A phenylalanine at the end of a helix, side by side with a second one, is the landmark of this site on ribonuclease E inhibitor RraB from Alphaproteobacteria. Nearby lie β-strands rich in acidic residues and tyrosines. Here an 82-residue minibinder is mutated against that surface, and each candidate is compared with the best design so far, the incumbent. None of these binders has been made or tested; structures and outcomes alike are computed.

Target: MKSLLRNIHARIVDQFFKPSNAQMLSSAADQGVDLSEPIPFTFYISFRNSDDADGVAAMLESKGYKITRETEEEDPYPYEVEAETKILGNENEVTQQEDFFRTLVSKFPARYDDYSITYSDEEAVFY

Starting binder: MNLLKDPFGLSALKNGRLGRKVQDFLYEVVKRPPTEEEKKKYFEVRKEMVKFVVKEIKKGKSRKEIIKGVKKYLEKIKKIFQ

Backbone model:
């Protein structure tokens, strides 16, 4: 009952307020990011227990991701793994990465927390 | 209207723990498809929230301190969708 209502509300929010991968990439291009080259994306996943986060972080490092760990004790999934990698900035490649992470977290008590496009020019981004 | 760029993913709701917290809040308060007026008000409040977050980062505030300060903007958003 509660989970069914939350799923309905989440679909509404995602439909009306969540940008698509294409919109995110268009925004990056508008900010001057060169989408013809691999660009840095950070993917966020969160784990209920530290051992799962440790194991997944090690596996992701072996695949070439740059890993940062964070902990937020008050979150139901306190153990965050932030995985940075460079991928070509097109919708298919971003979606394939998201599907990889969604499948990965489904094997654990864990949650996929979306991504960011990381780059260094803060002055050009703030308006 | 020149819409906000999203230096921390707030507009995208796809970026990091702060973006996730805003997304979870929207799941809690948005119970029906929004009207065009509600969407407009939301993006206006979000624009001010992003300016606040950017200013606090430049002051060197921690993520926890910034999230605490974001709560007043979340209350404004809640009122939009009541």
């Amino acid at each position: 009952m509660k989970s069914l209502l939350r799923n309905i509300h989440a679909r509404i929010v995602d439909q009306f307020f969540k940008p698509s991968n294409a919109q995110m990439l268009s925004s990056a291009a508008d900010q001057g990011v060169d989408l013809s080259e691999p660009i840095p994306f950070t993917f966020y996943i969160s784990f209920r227990n530290s051992d799962d986060a440790d194991g997944v972080a090690a596996m992701l490092e072996s695949k070439g991701y740059k890993i940062t760990r964070e902990t937020e004790e008050e979150d139901p999934y306190p153990y965050e793994v932030e995985a940075e990698t460079k991928i070509l900035g097109n919708e298919n490649e971003v979606t394939q990465q998201e599907d990889f992470f969604r499948t990965l977290v489904s094997k654990f008590p864990a949650r996929y927390d979306d991504y960011s496009i990381t780059y260094s020019d803060e002055e050009a981004v703030f308006y | 209207m020149n819409l906000l760029k999203d230096p921390f993913g707030l507009s995208a709701l796809k970026n990091g723990r702060l973006g996730r917290k805003v997304q979870d809040f929207l799941y809690e308060v948005v119970k029906r498809p929004p009207t065009e007026e509600e969407k407009k008000k939301y993006f206006e409040v979000r624009k001010e929230m992003v300016k606040f977050v950017v200013k606090e980062i430049k002051k060197g505030k921690s993520r926890k301190e910034i999230i605490k300060g974001v709560k007043k903007y979340l209350e404004k958003i809640k009122k939009i969708f009541q």

The first candidate carries Y27W. In the binder's second helix, Y27 rests against the target's A10 and V13 and hydrogen-bonds to D14. With Y27W, the binder is predicted to hold the target less firmly. The model finds no reliable binding arrangement, perhaps because the larger indole fits poorly against the target helix. The starting design remains the incumbent.

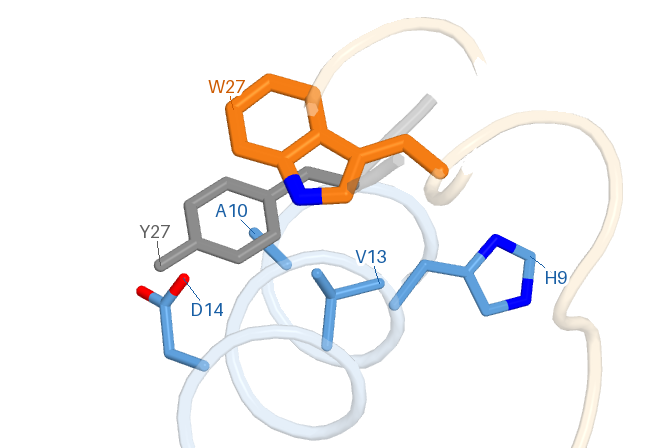
Y27W beside target H9, A10, V13 and D14, with the old side chain gray, the new one orange and target residues blue. In every panel, a dashed line is a polar contact in that particular model; the discussion ignores those that don't recur across predictions.

The next candidate pairs Y27F, at the same position, with P7L in the binder's first strand, where proline makes no lasting target contact. Introduce both and what you get is a predicted decline in binding. The docking is again uncertain. Phenylalanine keeps the ring's bulk without its hydroxyl, and leucine frees a constrained backbone; either could be responsible.

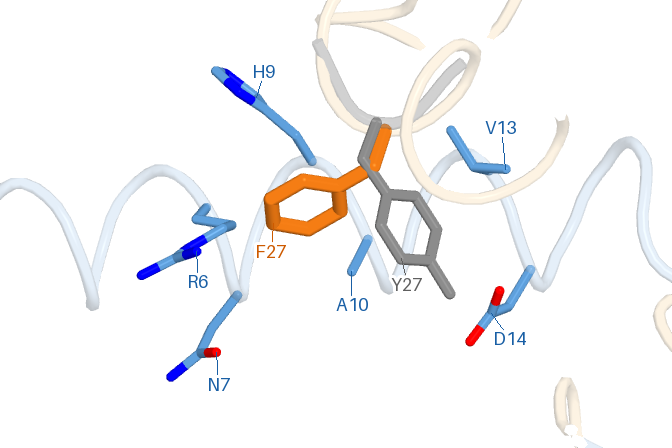
Y27F, overlaid on the incumbent's pose, near target A10, V13 and D14.

A12R and G16Y enlarge small residues in the binder's first helix and the following loop, neither in steady contact with the target. In our computational screen, the pair is predicted to weaken binding. No dependable pose emerges. There may be little room for large side chains here, though the contacts offer no explanation.

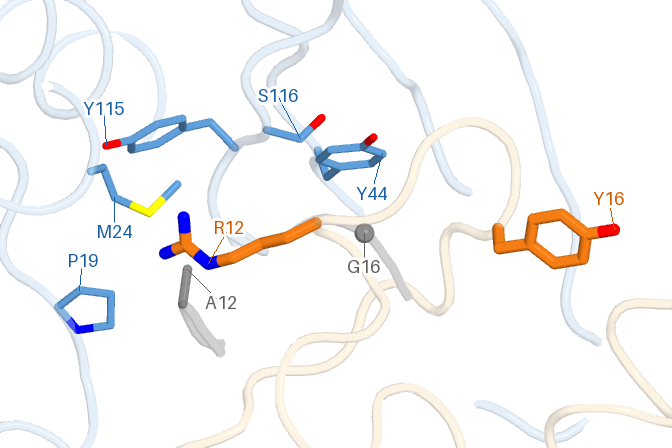
A12R and G16Y, overlaid on the incumbent's pose, near target M24, Y44 and Y115.

L4M alters a loop residue with no regular target partner, while Q23E places a charge in the second helix where glutamine grazes the target's K18 and D114. With these mutations, the modelled binder holds the target less firmly. Its placement is unresolved, so repulsion between E23 and D114 is only a conjecture.

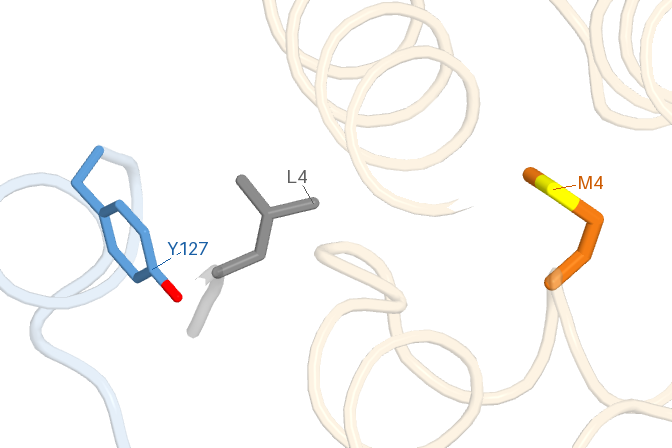
L4M, overlaid on the incumbent's pose, near target Y127.

Y42R and F81Y change residues in the binder's third and fourth helices that both lie against the target's F17. Introduce them and the result is a steep decline in predicted binding. The complex has no well-defined geometry. Both mutations make the surroundings of F17 more polar, which plausibly spoils its burial.

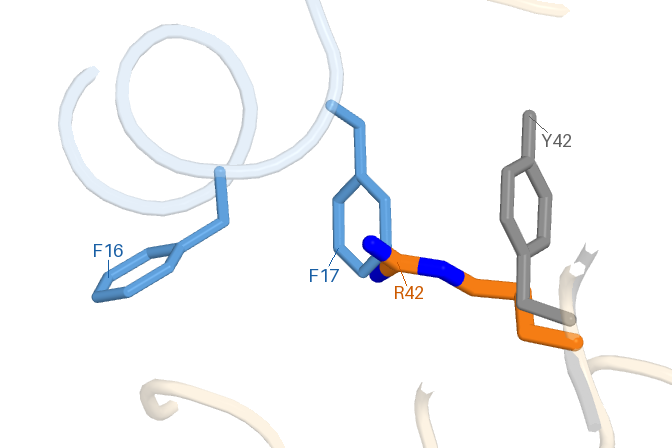
Y42R, overlaid on the incumbent's pose, beside target F16 and F17.

N15G removes a binder loop side chain that leans on the target's S116. Our screen predicts that it strengthens binding. G15 only brushes Y44 and D113 through Y115, but the binder repositions: its L10 meets the target's M24 and S27, and its S11 hydrogen-bonds to the backbone of I117. Glycine's small size and flexibility probably let the loop settle along the target strand. This candidate becomes the incumbent.

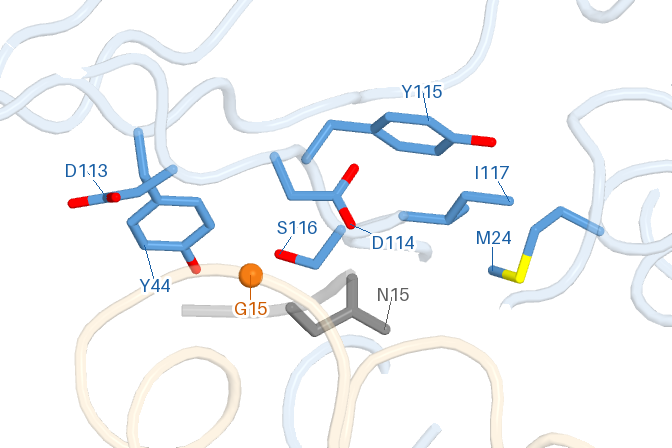
N15G near target Y44 and the strand from D113 to I117.

L3M and G16R follow. The binder's L3 now touches the target's F126, and G16 shares a backbone hydrogen bond with D113. With this pair, the binder is expected to hold the target far less firmly. R16 reaches Y44 and forms salt bridges with E80 and D113, but the glycine's backbone bond is gone, M3 has no steady partner, and L10 leaves M24 and S27 as the pose moves. New salt bridges apparently cannot repay the loss of a close fit.

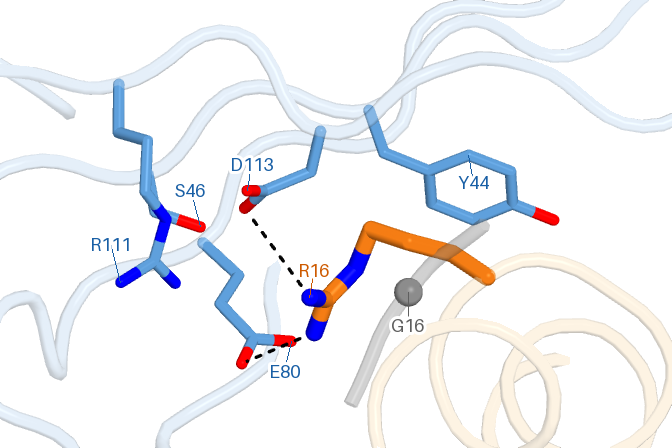
G16R among target Y44, E80 and D113.

S11V replaces the binder serine bonded to the backbone of I117, and G15N restores asparagine where glycine skims the target strand. Introduce both and computed binding declines. V11 contacts I117 and V125 but has no hydroxyl to offer, N15 presses on D114 through S116, and the shifted binder loses the L10 contacts with M24 and S27. This fits a preference for glycine at 15, although valine may share the responsibility.

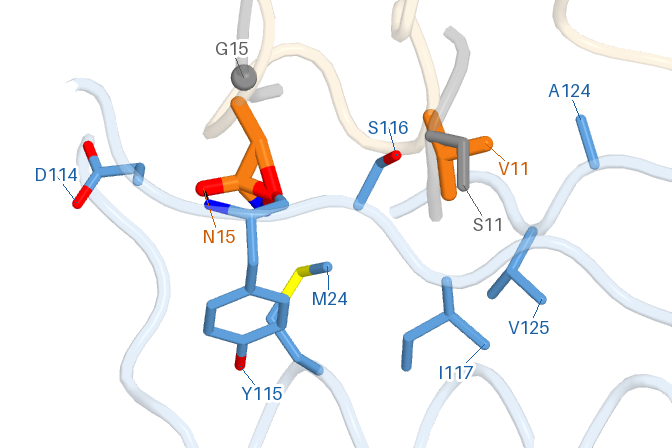
S11V and G15N near target D114 through I117 and V125.

E28F removes a salt bridge from the binder's second helix to the target's R6, and P34N replaces a loop proline lying against F16 and F17. In our screen, the combination is predicted to weaken binding sharply. No trustworthy pose is found. One mutation gives up a charge pair and the other a rigid, nonpolar cover for the aromatic rings; this candidate cannot separate their effects.

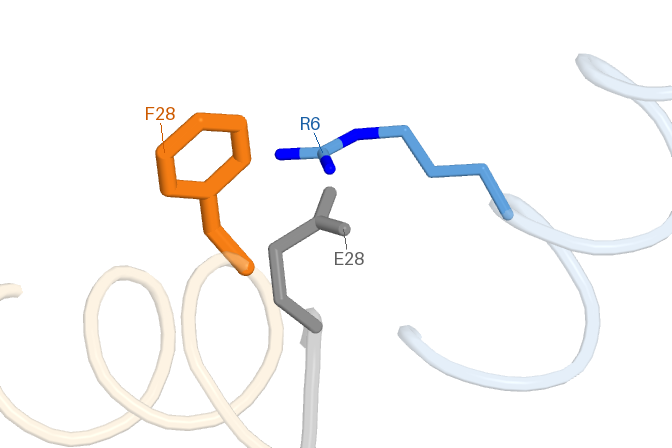
E28F, overlaid on the incumbent's pose, near target R6.

Y42G strips away a binder ring that contacts F17, while R63L removes a fourth-helix arginine paired with the target's E80 and E82. With both, the modelled binder holds the target much less firmly. Neither new residue keeps a steady contact, and in the altered pose L10 trades M24 and S27 for P19. Lost aromatic packing and lost charge pairing are both likely costs, and glycine may also loosen its helix.

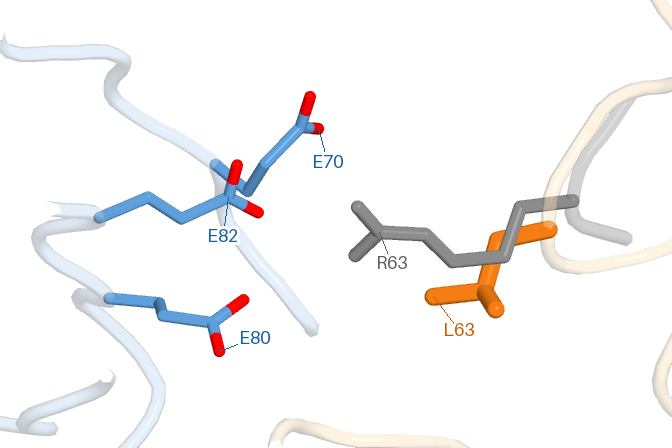
R63L near target E70, E80 and E82.

D24K reverses a second-helix charge paired with the target's R6, and V54Y enlarges a third-helix residue touching F126. Introduce the two and predicted binding falls. K24 finds D75 instead, Y54 scarcely reaches E122, and the binder shifts, breaking the backbone bond between G16 and the target's D113. The substitute salt bridge may come at the expense of alignment along the strand.

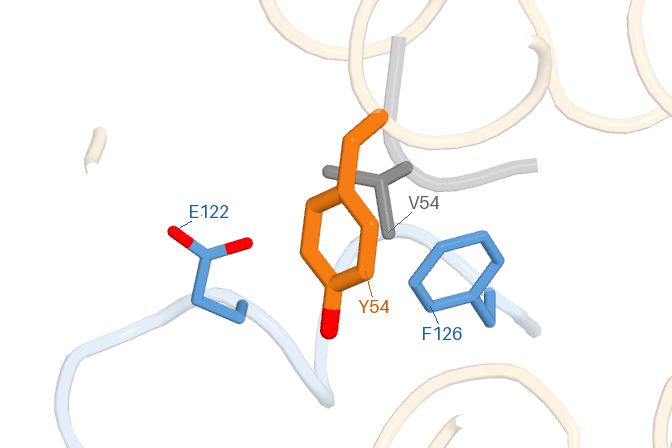
V54Y near target E122 and F126.

F8L shrinks a binder loop residue resting on the target's P19, and L26M changes a second-helix residue resting on V13. The screen predicts stronger binding for the pair. L8 has no consistent contact, whereas M26 keeps V13 and also reaches F17. Methionine's longer, flexible chain may fill this hydrophobic patch better, though its contribution is not isolated. Both mutations enter the incumbent.

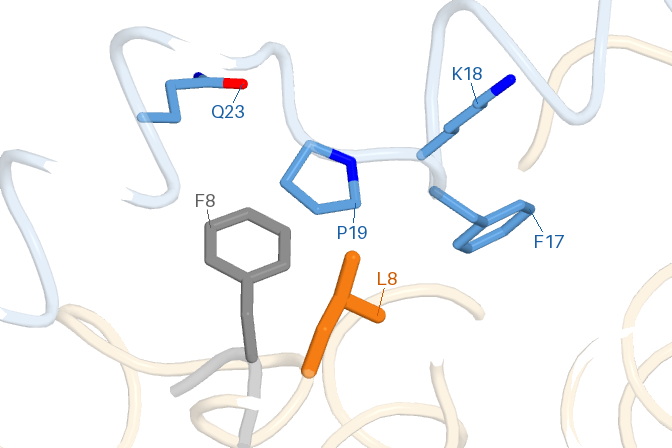
F8L near target F17, K18 and P19.

D6L changes a residue in the binder's first strand that hardly reaches the target's Q31. It comes with Y27I, replacing the tyrosine that contacts A10, V13 and D14. With these mutations, the binder is predicted to hold the target more firmly. In an adjusted pose, L6 packs against Y119 and bonds to it backbone to backbone, L8 does likewise with I117, and K5 pairs with E84. I27 gives up the D14 hydrogen bond but lies along R6, H9, A10 and V13.

The binder seems to extend the target's sheet while fitting a compact side chain against its helix. Credit cannot be divided between the mutations, but the tyrosine hydroxyl is evidently dispensable in this setting. Both are carried forward.

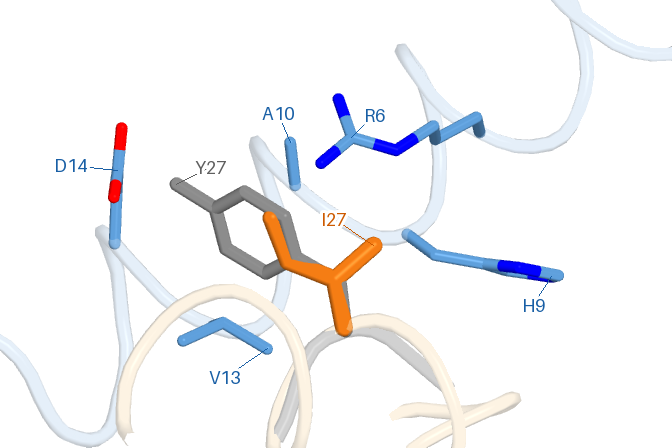
Y27I beside target R6, H9, A10, V13 and D14.

N2Q lengthens a binder residue without a steady target partner, and F81I replaces a ring that contacts F17. Introduce them and the model shows a decline in binding. Q2 just skirts R69 and E70. I81 still touches F17, but the binder's K39 no longer does, and I27 loses H9, despite some new contacts elsewhere. Isoleucine may enclose F17 less well than a flat ring, although N2Q could also contribute.

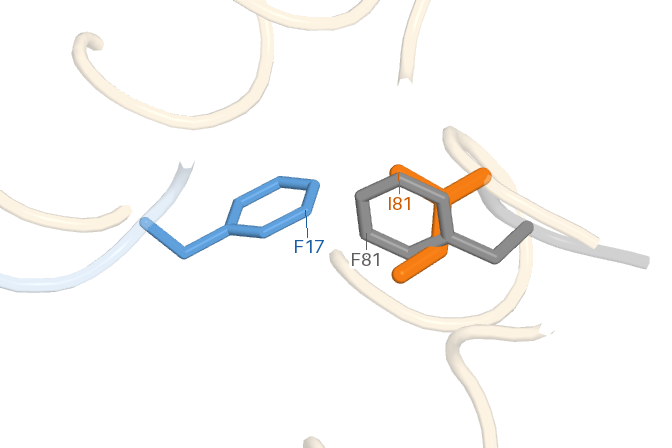
F81I beside target F17.

K39H and F43L both lie in the binder's third helix, where K39 rests on F17 and F43 now only grazes F16 and F17. In our screen, they are predicted to leave binding about unchanged. H39 retains F17 and hydrogen-bonds to the backbone of F16, while L43 makes no lasting contact and V30 loses the target's V13. Small gains and losses may cancel, and the incumbent stays.

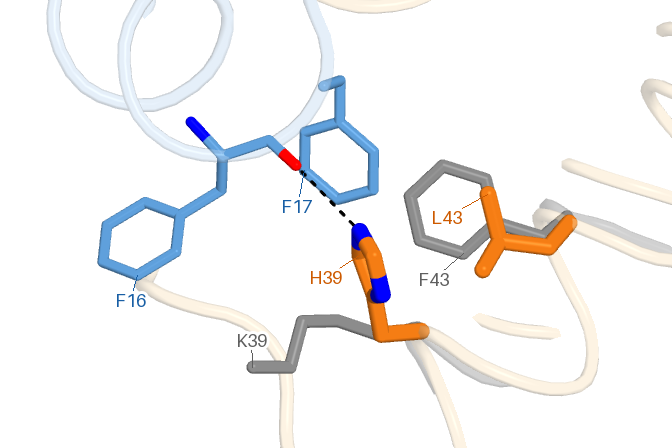
K39H and F43L near target F16 and F17.

K14R changes a first-helix lysine that lies on the target's M24, D114 and Y115 and forms a salt bridge with D114. It accompanies E28F, at a glutamate now only marginally touching R6. With both, the binder is expected to hold the target about as firmly. R14 keeps the packing and adds hydrogen bonds involving P19 and S116, but loses the salt bridge and approaches the like-charged K18. F28 has no steady contact. Its tolerance here hints that P34N drove the earlier loss, though the background has since changed. Neither mutation is kept.

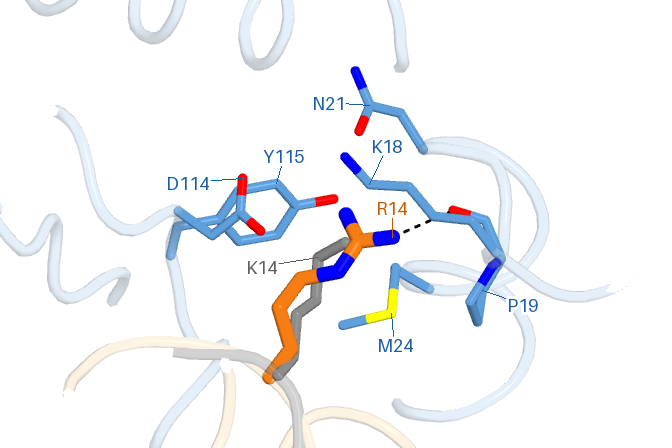
K14R near target K18, P19, M24, D114 and Y115.

The best design overall carries D6L, F8L, N15G, L26M and Y27I. Its predicted binding is far better than that of the start, and its interface is modelled with confidence.

Final binder: MNLLKLPLGLSALKGGRLGRKVQDFMIEVVKRPPTEEEKKKYFEVRKEMVKFVVKEIKKGKSRKEIIKGVKKYLEKIKKIFQ

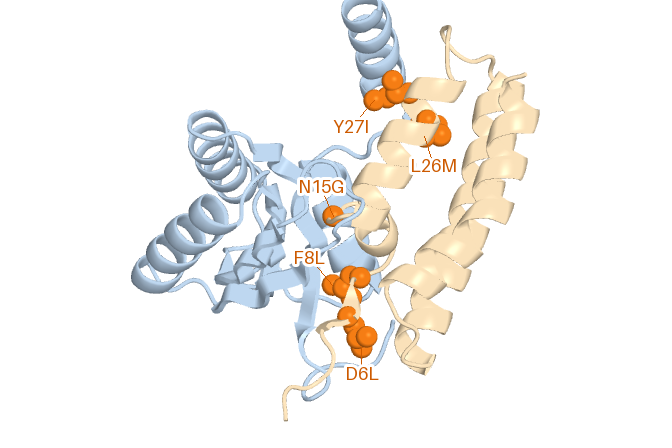
The final complex, with the target pale blue, the binder pale orange and the side chains that differ from the start as orange spheres.

The predictions favor a binder that surrounds the target's F16 and F17 with nonpolar surface: aromatic rings at binder positions 42 and 81, prolines at 33 and 34, and M26 and V30 bridging F17 and V13. At 27, against the target helix, they favor a compact aliphatic residue. Along the target strand from D113 to Y119, they favor backbone hydrogen bonding, supported by leucines at 6 and 8, serine at 11 and glycines at 15 and 16, with L10 covering M24.

Charges complete the modelled interface, with binder K14, R17, R20 and R63 meeting target carboxylates and D24 meeting R6. Positions 28, 39 and 43 appear more tolerant. Although most evidence comes from paired mutations, the predictions argue against tryptophan at 27, side chains that crowd the glycine loop, a thinner or more polar shell around F17, and salt bridges gained at the cost of backbone pairing.